Substitutions in a minibinder for a mannitol-specific enzyme IIA

The target is the mannitol-specific phosphotransferase enzyme IIA component from Agathobacter: MSDVLRTENIVTGVRGLNKEQVIEKLGQMLYDTGCIEKEYIQGMLDKEKVFNTFMGNGVAIPHGIEATKKFVNKAGIAIVTLPDGVDWGNGNMVRIAIGIAGKENEHIEILSSIAILLSEAENVDKAVNGTADEIYQLFIEADM

The starting design is an 86-residue minibinder: DMALLRSLPPDEGRELEKLVRRLMRLAKRALREARAVAARGGPDAPRTVRRLEGKAEFNMGAARNLLVGYFTEEQAEQVVRMLLNQ

Co-folded model of the target and the binder:
């Protein structure tokens, strides 16, 4: 976790975006930190059209498709909190969205670690109400 | 018993199986605990049961999410159901 997550990849208080714009923002954050090429962002959008990444507890975890992992330069995590909530489909409101990129098995490991942490609703509340540094510490302390 | 996973490259199949099984173990533990809380009773039992059932559903959903990266939704659901019933 600590090698793929940095506080600069965590942006709190994001407002006024729809689902697709949130996914694009997460992709831009991964791009800006050198994790992906731009083509991965379209991979994330394309994946969401065929599989909704809503996890429950106000959490979504967008990620690319297998065909776009060649556009991943290094593993990375981007996190945004969404205090107004964003409809991820069917009224499923997302308060924290987490974009992931990984080359080999990394996305499997990253997604599993995030899921275990955020299966406790109190950890979602901590993250949504936290600063970037507090979110970073929450994820690092949960590292498996 | 997870023959679908053998169609993947060996390292990916093993890692996927390991993590799906871990998520399902956590879900089943939460459900067992929910049943124990319900049997014990008390003023907080209904709230605690709902929380534990919610945690189980979240972990099963995460297992489905990992599996649909490689398989169809129907295949992923079949794996989750199989592991839930073991």
């Amino acid at each position: 976790m600590s090698d793929v997550l940095r506080t600069e990849n965590i942006v709190t208080g994001v407002r006024g975006l729809n689902k697709e714009q949130v996914i694009e923002k997460l992709g831009q954050m991964l791009y800006d930190t050198g994790c992906i090429e731009k083509e991965y962002i379209q991979g994330m959008l394309d994946k969401e059209k065929v599989f909704n990444t809503f996890m429950g507890n106000g959490v979504a975890i967008p990620h690319g498709i297998e065909a776009t992992k060649k556009f991943v330069n290094k593993a990375g995590i981007a996190i945004v909190t969404l205090p107004d909530g964003v409809d991820w489909g069917n009224g499923n409101m997302v308060r924290i969205a987490i974009g992931i990129a990984g080359k080999e098995n990394e996305h499997i490991e990253i997604l599993s670690s995030i899921a275990i942490l955020l299966s406790e609703a109190e950890n979602v509340d901590k993250a949504v109400n936290g600063t970037a540094d507090e979110i970073y510490q929450l994820f690092i302390e949960a590292d498996m | 018993d997870m023959a679908l996973l053998r169609s993947l490259p060996p390292d990916e199949g093993r890692e996927l199986e390991k993590l799906v099984r871990r998520l399902m173990r956590l879900a089943k533990r939460a459900l067992r605990e929910a049943r124990a809380v319900a049997a014990r009773g008390g003023p907080d039992a209904p709230r605690t049961v709902r929380r534990l059932e919610g945690k189980a559903e979240f972990n099963m959903g995460a297992a489905r999410n990992l599996l649909v990266g490689y398989f169809t939704e129907e295949q992923a659901e079949q794996v989750v159901r199989m592991l839930l019933n073991q």

The site combines a helical surface of the target, including Ile108, Leu111, Ser112, Ala115, Ile116 and Ser119, with a loop bearing Phe51, Met55, Gly56 and Asn57. The binder meets it with helices 2 and 3. All structures and outcomes here are computed, not measured. Every substitution is made in the binder and judged against the parent, the best design up to that point.

1. What does Lys55Ala + Phe58Tyr do in helix 3? It ranks worse than the parent. There, Lys55 lies against target Ser119 and forms a salt bridge with Glu120, while Phe58 fits between the target's Met55 loop and its Ala115, Leu118 and Ser119. The variant cannot be placed reliably, so the effects of the lost charge and the added hydroxyl remain unresolved.

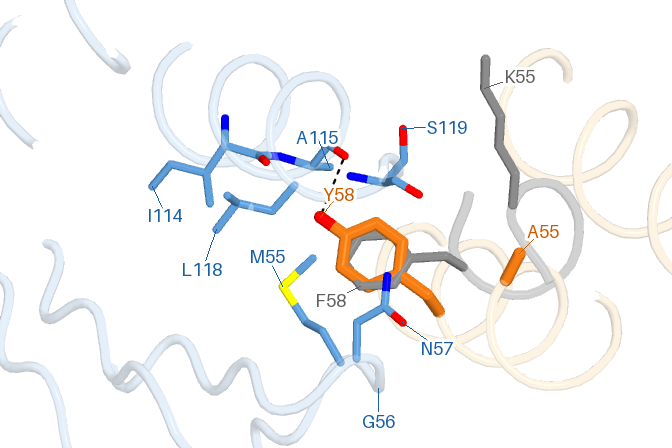
Lys55Ala + Phe58Tyr near target Met55, Asn57, Ala115 and Ser119, with old side chains gray, new ones orange and target residues blue. In every panel, a dashed line is a polar contact in that particular model; the text goes by what most predictions agree on, which may be fewer bonds.

2. How does Lys55Ser fare alone? Computed binding stays about level, and the parent is kept. Serine gives up the salt bridge and only grazes target Ser119 and Glu120, which suggests that this charge pair contributes little here.

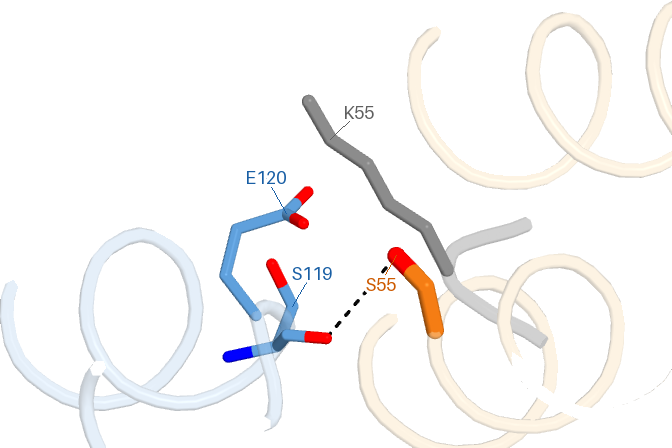
Lys55Ser beside target Ser119 and Glu120.

3. What follows from Asp11Asn + Phe58Thr? The pair is predicted to be harmless, but is not adopted. Position 11, in helix 2, has little contact either way. Threonine covers less of the target than phenylalanine, yet still meets Met55 and Ser119 and adds a hydrogen bond to Asn57. An aromatic ring seems dispensable at position 58.

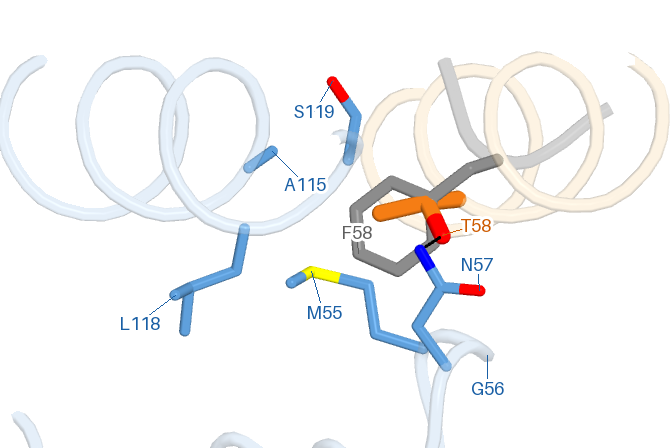
Phe58Thr among target Met55, Asn57, Ala115 and Ser119.

4. Does Leu26Met + Lys55Arg change the ranking? Yes, it ranks worse. In the parent, Leu26 of helix 2 rests on target Ile116, and Lys55 pairs with target Glu120. Both replacements preserve the general chemistry, yet no dependable binding arrangement emerges, and the contacts do not explain why.

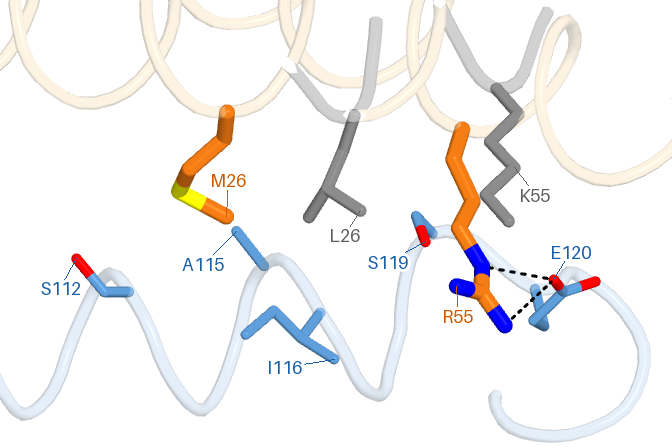
Leu26Met + Lys55Arg with target Ile116, Ser119 and Glu120.

5. What is the effect of Glu12Gln in helix 2? Predicted affinity is about the same, so the parent stays. Glu12 forms a salt bridge with target Lys69 but also sits near the negative charge of target Glu66. Neutral glutamine just brushes target Asn105, and losing an attraction along with a repulsion may even out.

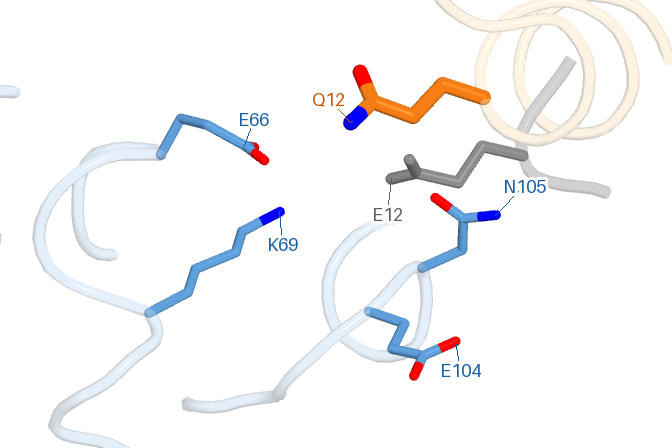
Glu12Gln near target Glu66, Lys69 and Asn105.

6. How does Leu23Tyr + Leu66Tyr compare? Computed binding goes down. Leu23 in helix 2 lightly meets the target helix, while Leu66 in helix 3 nestles against target Ile108 and Leu111. The variant's placement is uncertain. Bulky tyrosines may crowd this surface, though neither can be singled out.

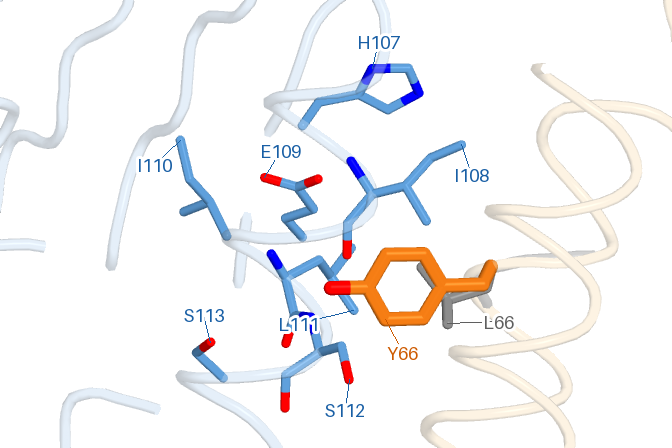
Leu66Tyr, overlaid on the parent's pose, with target Ile108, Leu111 and Ser112.

7. What happens with Leu26His + Gly61Val? Predicted binding is far stronger, and this becomes the parent. Histidine keeps leucine's contact with target Ile116, while valine in helix 3 reaches target Met55, where glycine has no steady contact. Binder Leu23 also settles against target Ser112, and binder Asn59 gains a hydrogen bond to target Ser119. Valine plausibly adds nonpolar packing and steadies the helix, but the credit cannot be divided between the substitutions.

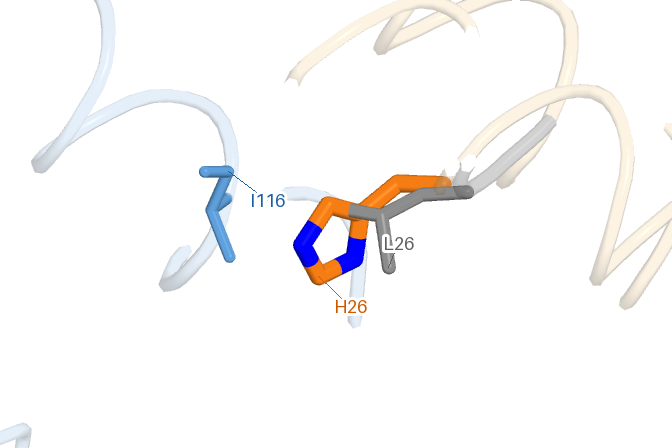
Leu26His beside target Ile116.

8. Does Arg51His in helix 3 matter? It is predicted to be harmful. Arginine only skims target Glu120, and histidine is similarly loose near Glu120 and Ala121. The hydrogen bond from binder Asn59 to target Ser119 disappears, however. That loss, or less positive charge beside an acidic residue, may account for the decline.

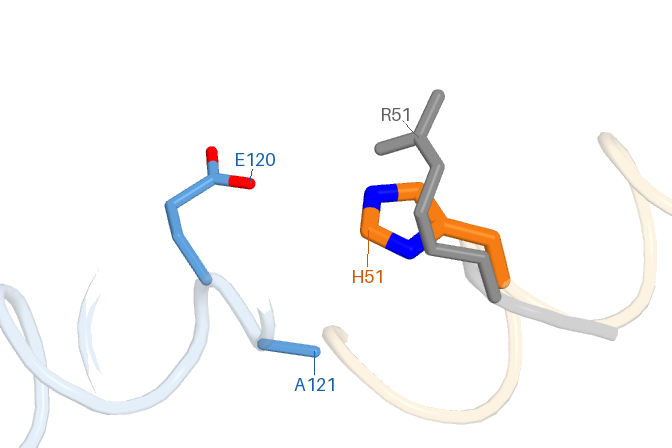
Arg51His near target Glu120 and Ala121.

9. Where does Glu12Gln + Val61Trp rank? It ranks far worse, with no trustworthy bound structure. The parent's Glu12 hardly reaches target Asn105, and glutamine there is harmless in trial 5. Suspicion therefore falls on tryptophan, which is probably too large for valine's place against target Met55.

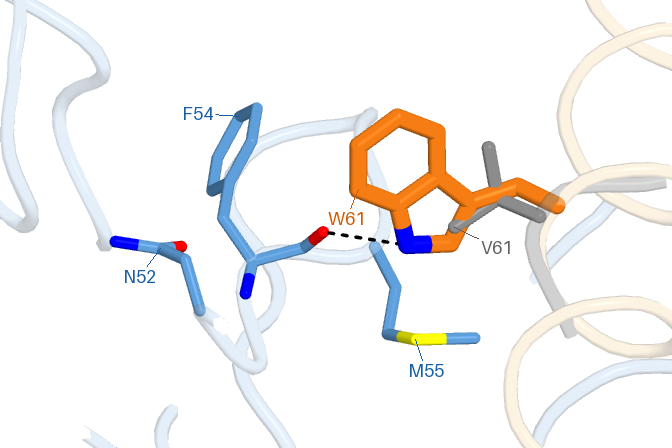
Val61Trp with target Asn52, Phe54 and Met55.

10. What comes of Leu66Lys + Val68Leu in helix 3? Predicted affinity is far lower. The parent sets Leu66 against target Ile108 and Leu111, and Val68 against target Phe51, whereas the variant finds no convincing fit. Burying lysine's charge among nonpolar side chains would be costly, although the larger residue at 68 may also contribute.

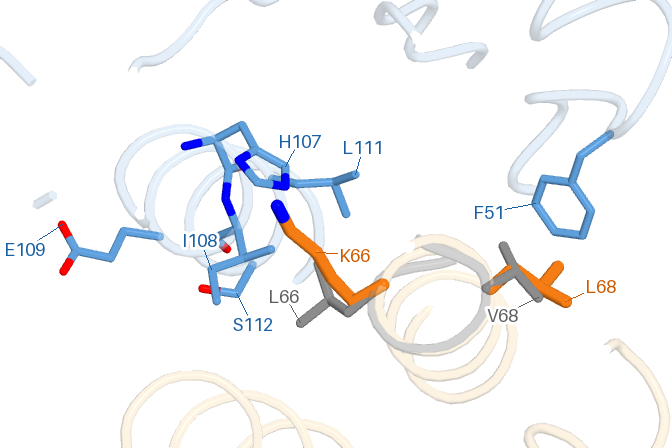
Leu66Lys + Val68Leu, overlaid on the parent's pose, with target Phe51, Ile108 and Leu111.

11. How does the binder respond to Ala62Tyr + Tyr70Asn? Computed binding drops sharply. Both helix 3 residues make only light contact in the parent, Ala62 with target Met55, Leu111 and Ala115, and Tyr70 around target His107 and Ile108. The new contacts cannot be assigned with confidence. Alanine may occupy a gap too tight for a ring, so light contact need not mean spare room.

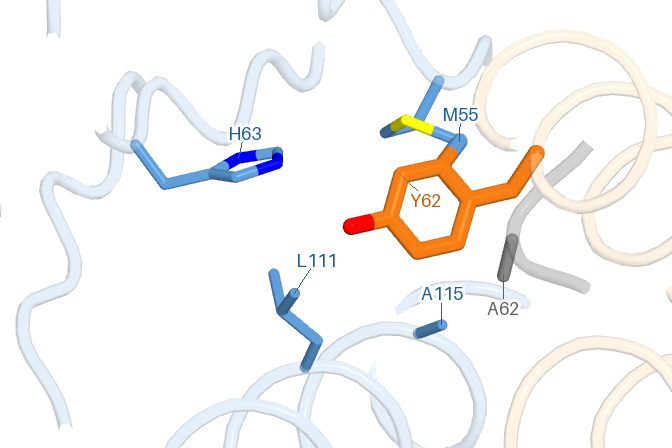
Ala62Tyr among target Met55, His63, Leu111 and Ala115.

12. What about Leu16Ala + Leu66Gln? Predicted binding is much weaker, and the binder's position becomes uncertain. In the parent, Leu16 from helix 2 and Leu66 from helix 3 converge on target Ile108. Shortening one and making the other polar probably strips away much of that hydrophobic packing.

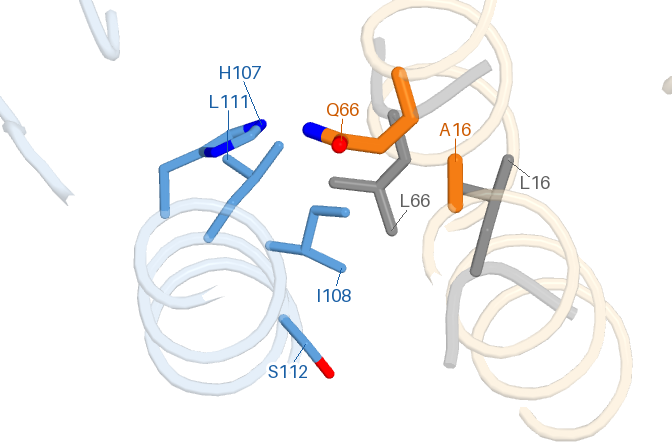
Leu16Ala + Leu66Gln around target Ile108 and Leu111.

13. What does His26Lys + Leu66Ile bring? It is predicted to be very harmful. The direct contacts say little about why: lysine still meets target Ile116, and isoleucine keeps target Ile108 and Leu111 while adding Ser112. Elsewhere, binder Leu23 loses its packing with target Ser112, and binder Lys55 and Asn59 lose their hold on target Ser119. Either substitution might shift how the helices sit.

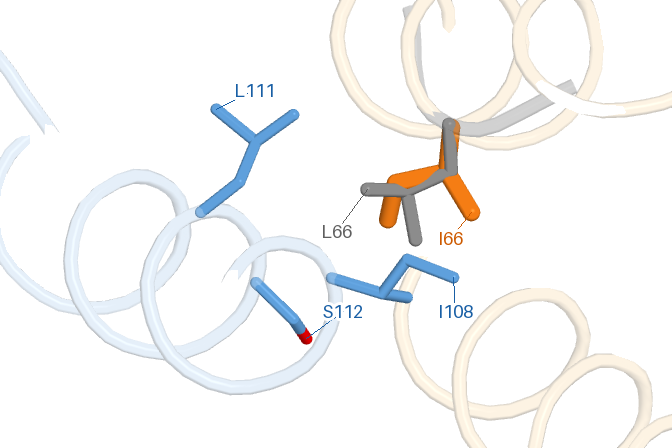
Leu66Ile beside target Ile108, Leu111 and Ser112.

14. How does Phe58Val fare alone? Computed binding goes up greatly, making this the new parent. Valine retains contact with target Met55, Gly56, Asn57, Ala115 and Ser119, giving up the ring's contacts with target Val59 and Leu118. A compact nonpolar group apparently suits the space between loop and helix better. Threonine has a similar shape but brings no gain in trial 3, perhaps because it is polar or because the rest of that binder differs.

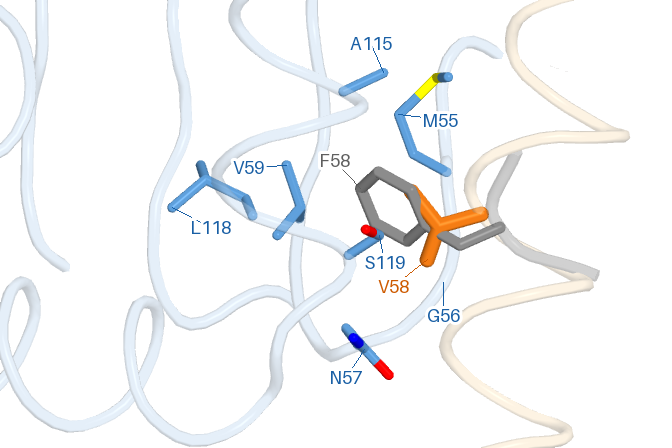
Phe58Val among target Met55, Gly56, Asn57, Ala115 and Ser119.

15. What results from Glu15Asn + Ala62Phe? The variant ranks far worse and has no well-defined place on the target. Glu15 in helix 2 lies against target Glu109, so asparagine should ease a repulsion. Phenylalanine, however, puts a ring where alanine just grazes target Met55, Leu111 and Ala115. Crowding would fit trial 11 too, though neither trial isolates position 62.

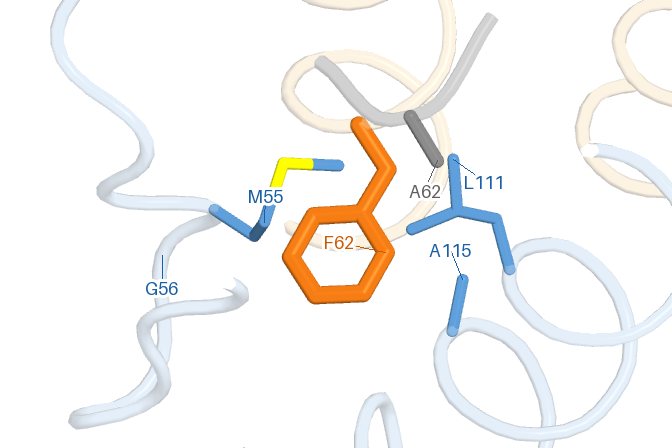
Ala62Phe with target Met55, Gly56, Leu111 and Ala115.

16. What does Glu12Thr + Leu19Gln do in helix 2? Predicted affinity is higher, and both substitutions are carried forward. Threonine turns a glancing contact with target Asn105 into packing and a hydrogen bond. Glutamine keeps leucine's contacts with target Ile108 and Glu109 and adds Ser112. New hydrogen bonds also join binder Arg22 to target Ser113 and binder Asn65 to target Lys47. Neutral polar side chains seem to suit this partly polar surface, but their separate shares are unknown.

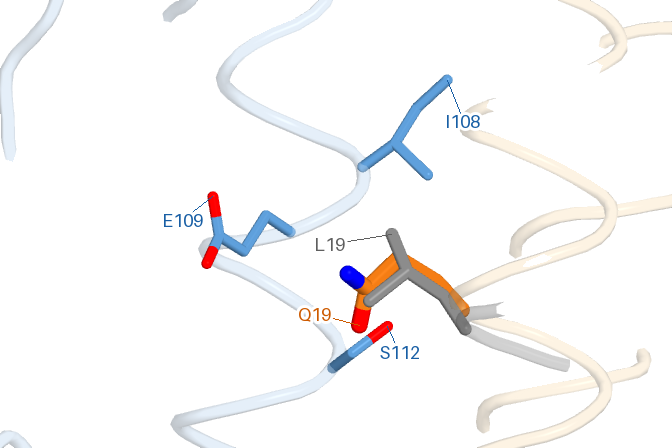
Leu19Gln beside target Ile108, Glu109 and Ser112.

17. Does Asn65Gln in helix 3 make a difference? The ranking hardly moves, and the parent is retained. Both amides hydrogen-bond to target Lys47 and the Asn52 backbone while lying against target Phe51 and Met55. The loop appears to accommodate the extra length.

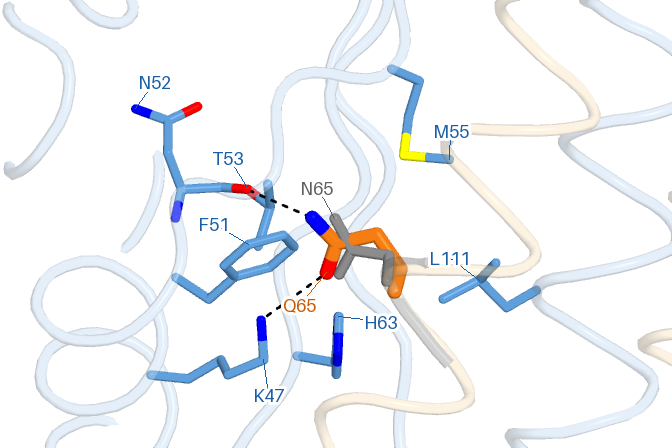
Asn65Gln with target Lys47, Phe51, Asn52 and Met55.

18. How does Thr12Asn + Leu23Arg compare? Predicted binding is far weaker. Asparagine trades threonine's hold on target Asn105 for a hydrogen bond to Glu104. Arginine keeps target Ile116 but loses Ser112, and binder Gln19 gives up packing with target Glu109 and Ser112, although it gains a hydrogen bond to the latter. The new polar contacts apparently fail to repay the lost packing.

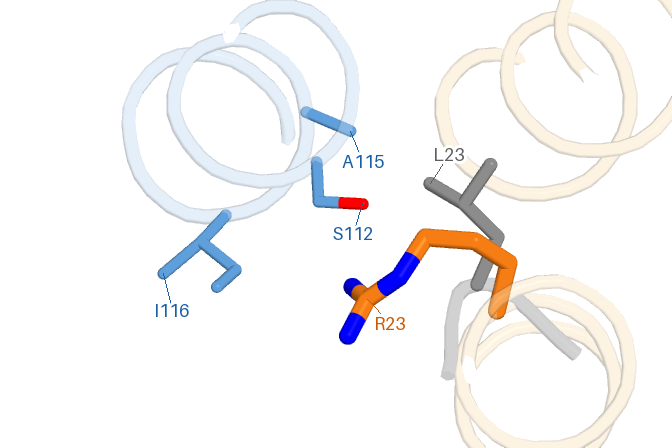
Leu23Arg near target Ser112, Ala115 and Ile116.

19. What is the effect of Leu16Met + Val61Ser? Computed binding is essentially unchanged, and the parent stays. Methionine takes over leucine's contact with target Ile108, and serine, like valine, meets target Met55. Modest size may thus matter more than hydrophobicity at position 61.

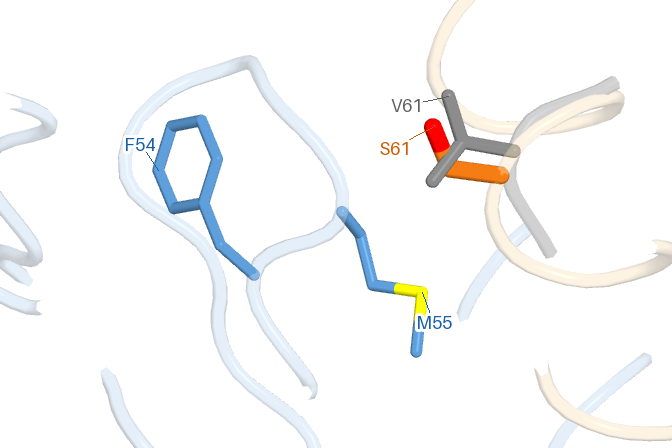
Val61Ser beside target Phe54 and Met55.

The best design overall comes from trial 16. It carries Glu12Thr + Leu19Gln + Leu26His + Phe58Val + Gly61Val, ranks far better than the start and has a confidently predicted interface.

Its sequence is: DMALLRSLPPDTGRELEKQVRRLMRHAKRALREARAVAARGGPDAPRTVRRLEGKAEVNMVAARNLLVGYFTEEQAEQVVRMLLNQ

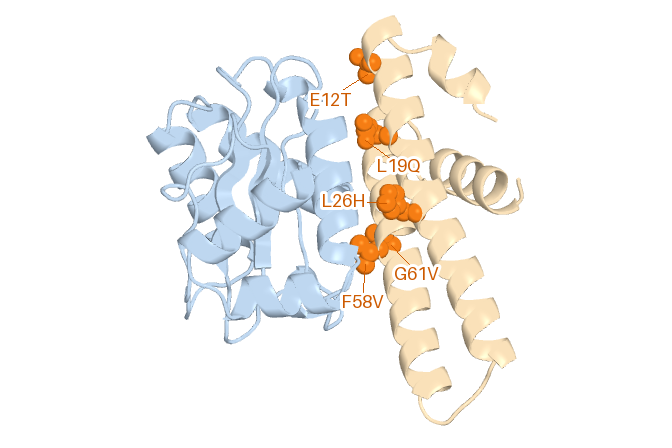
The whole final complex, with the target pale blue, the binder pale orange and side chains that differ from the start as orange spheres.

Along the target's helical surface, the predictions favor nonpolar packing around Ile108 and Leu111, supplied by binder Leu66 and by leucine or methionine at 16. Beside this they favor neutral polar residues, with Thr12 at target Asn105 and Gln19 at target Glu109 and Ser112. Binder Leu23 and His26 cover target Ile116, Asn59 hydrogen-bonds to target Ser119, and Arg51 pairs with target Glu120.

Toward the target's Met55 loop, the predictions favor compact binder side chains: valine at 58, valine or serine at 61 and alanine at 62, with either amide at 65 to reach target Lys47. They argue against histidine at 51 and, on the less certain evidence of paired substitutions, against large rings at 61 or 62, tyrosine or arginine at 23, and replacing Leu66.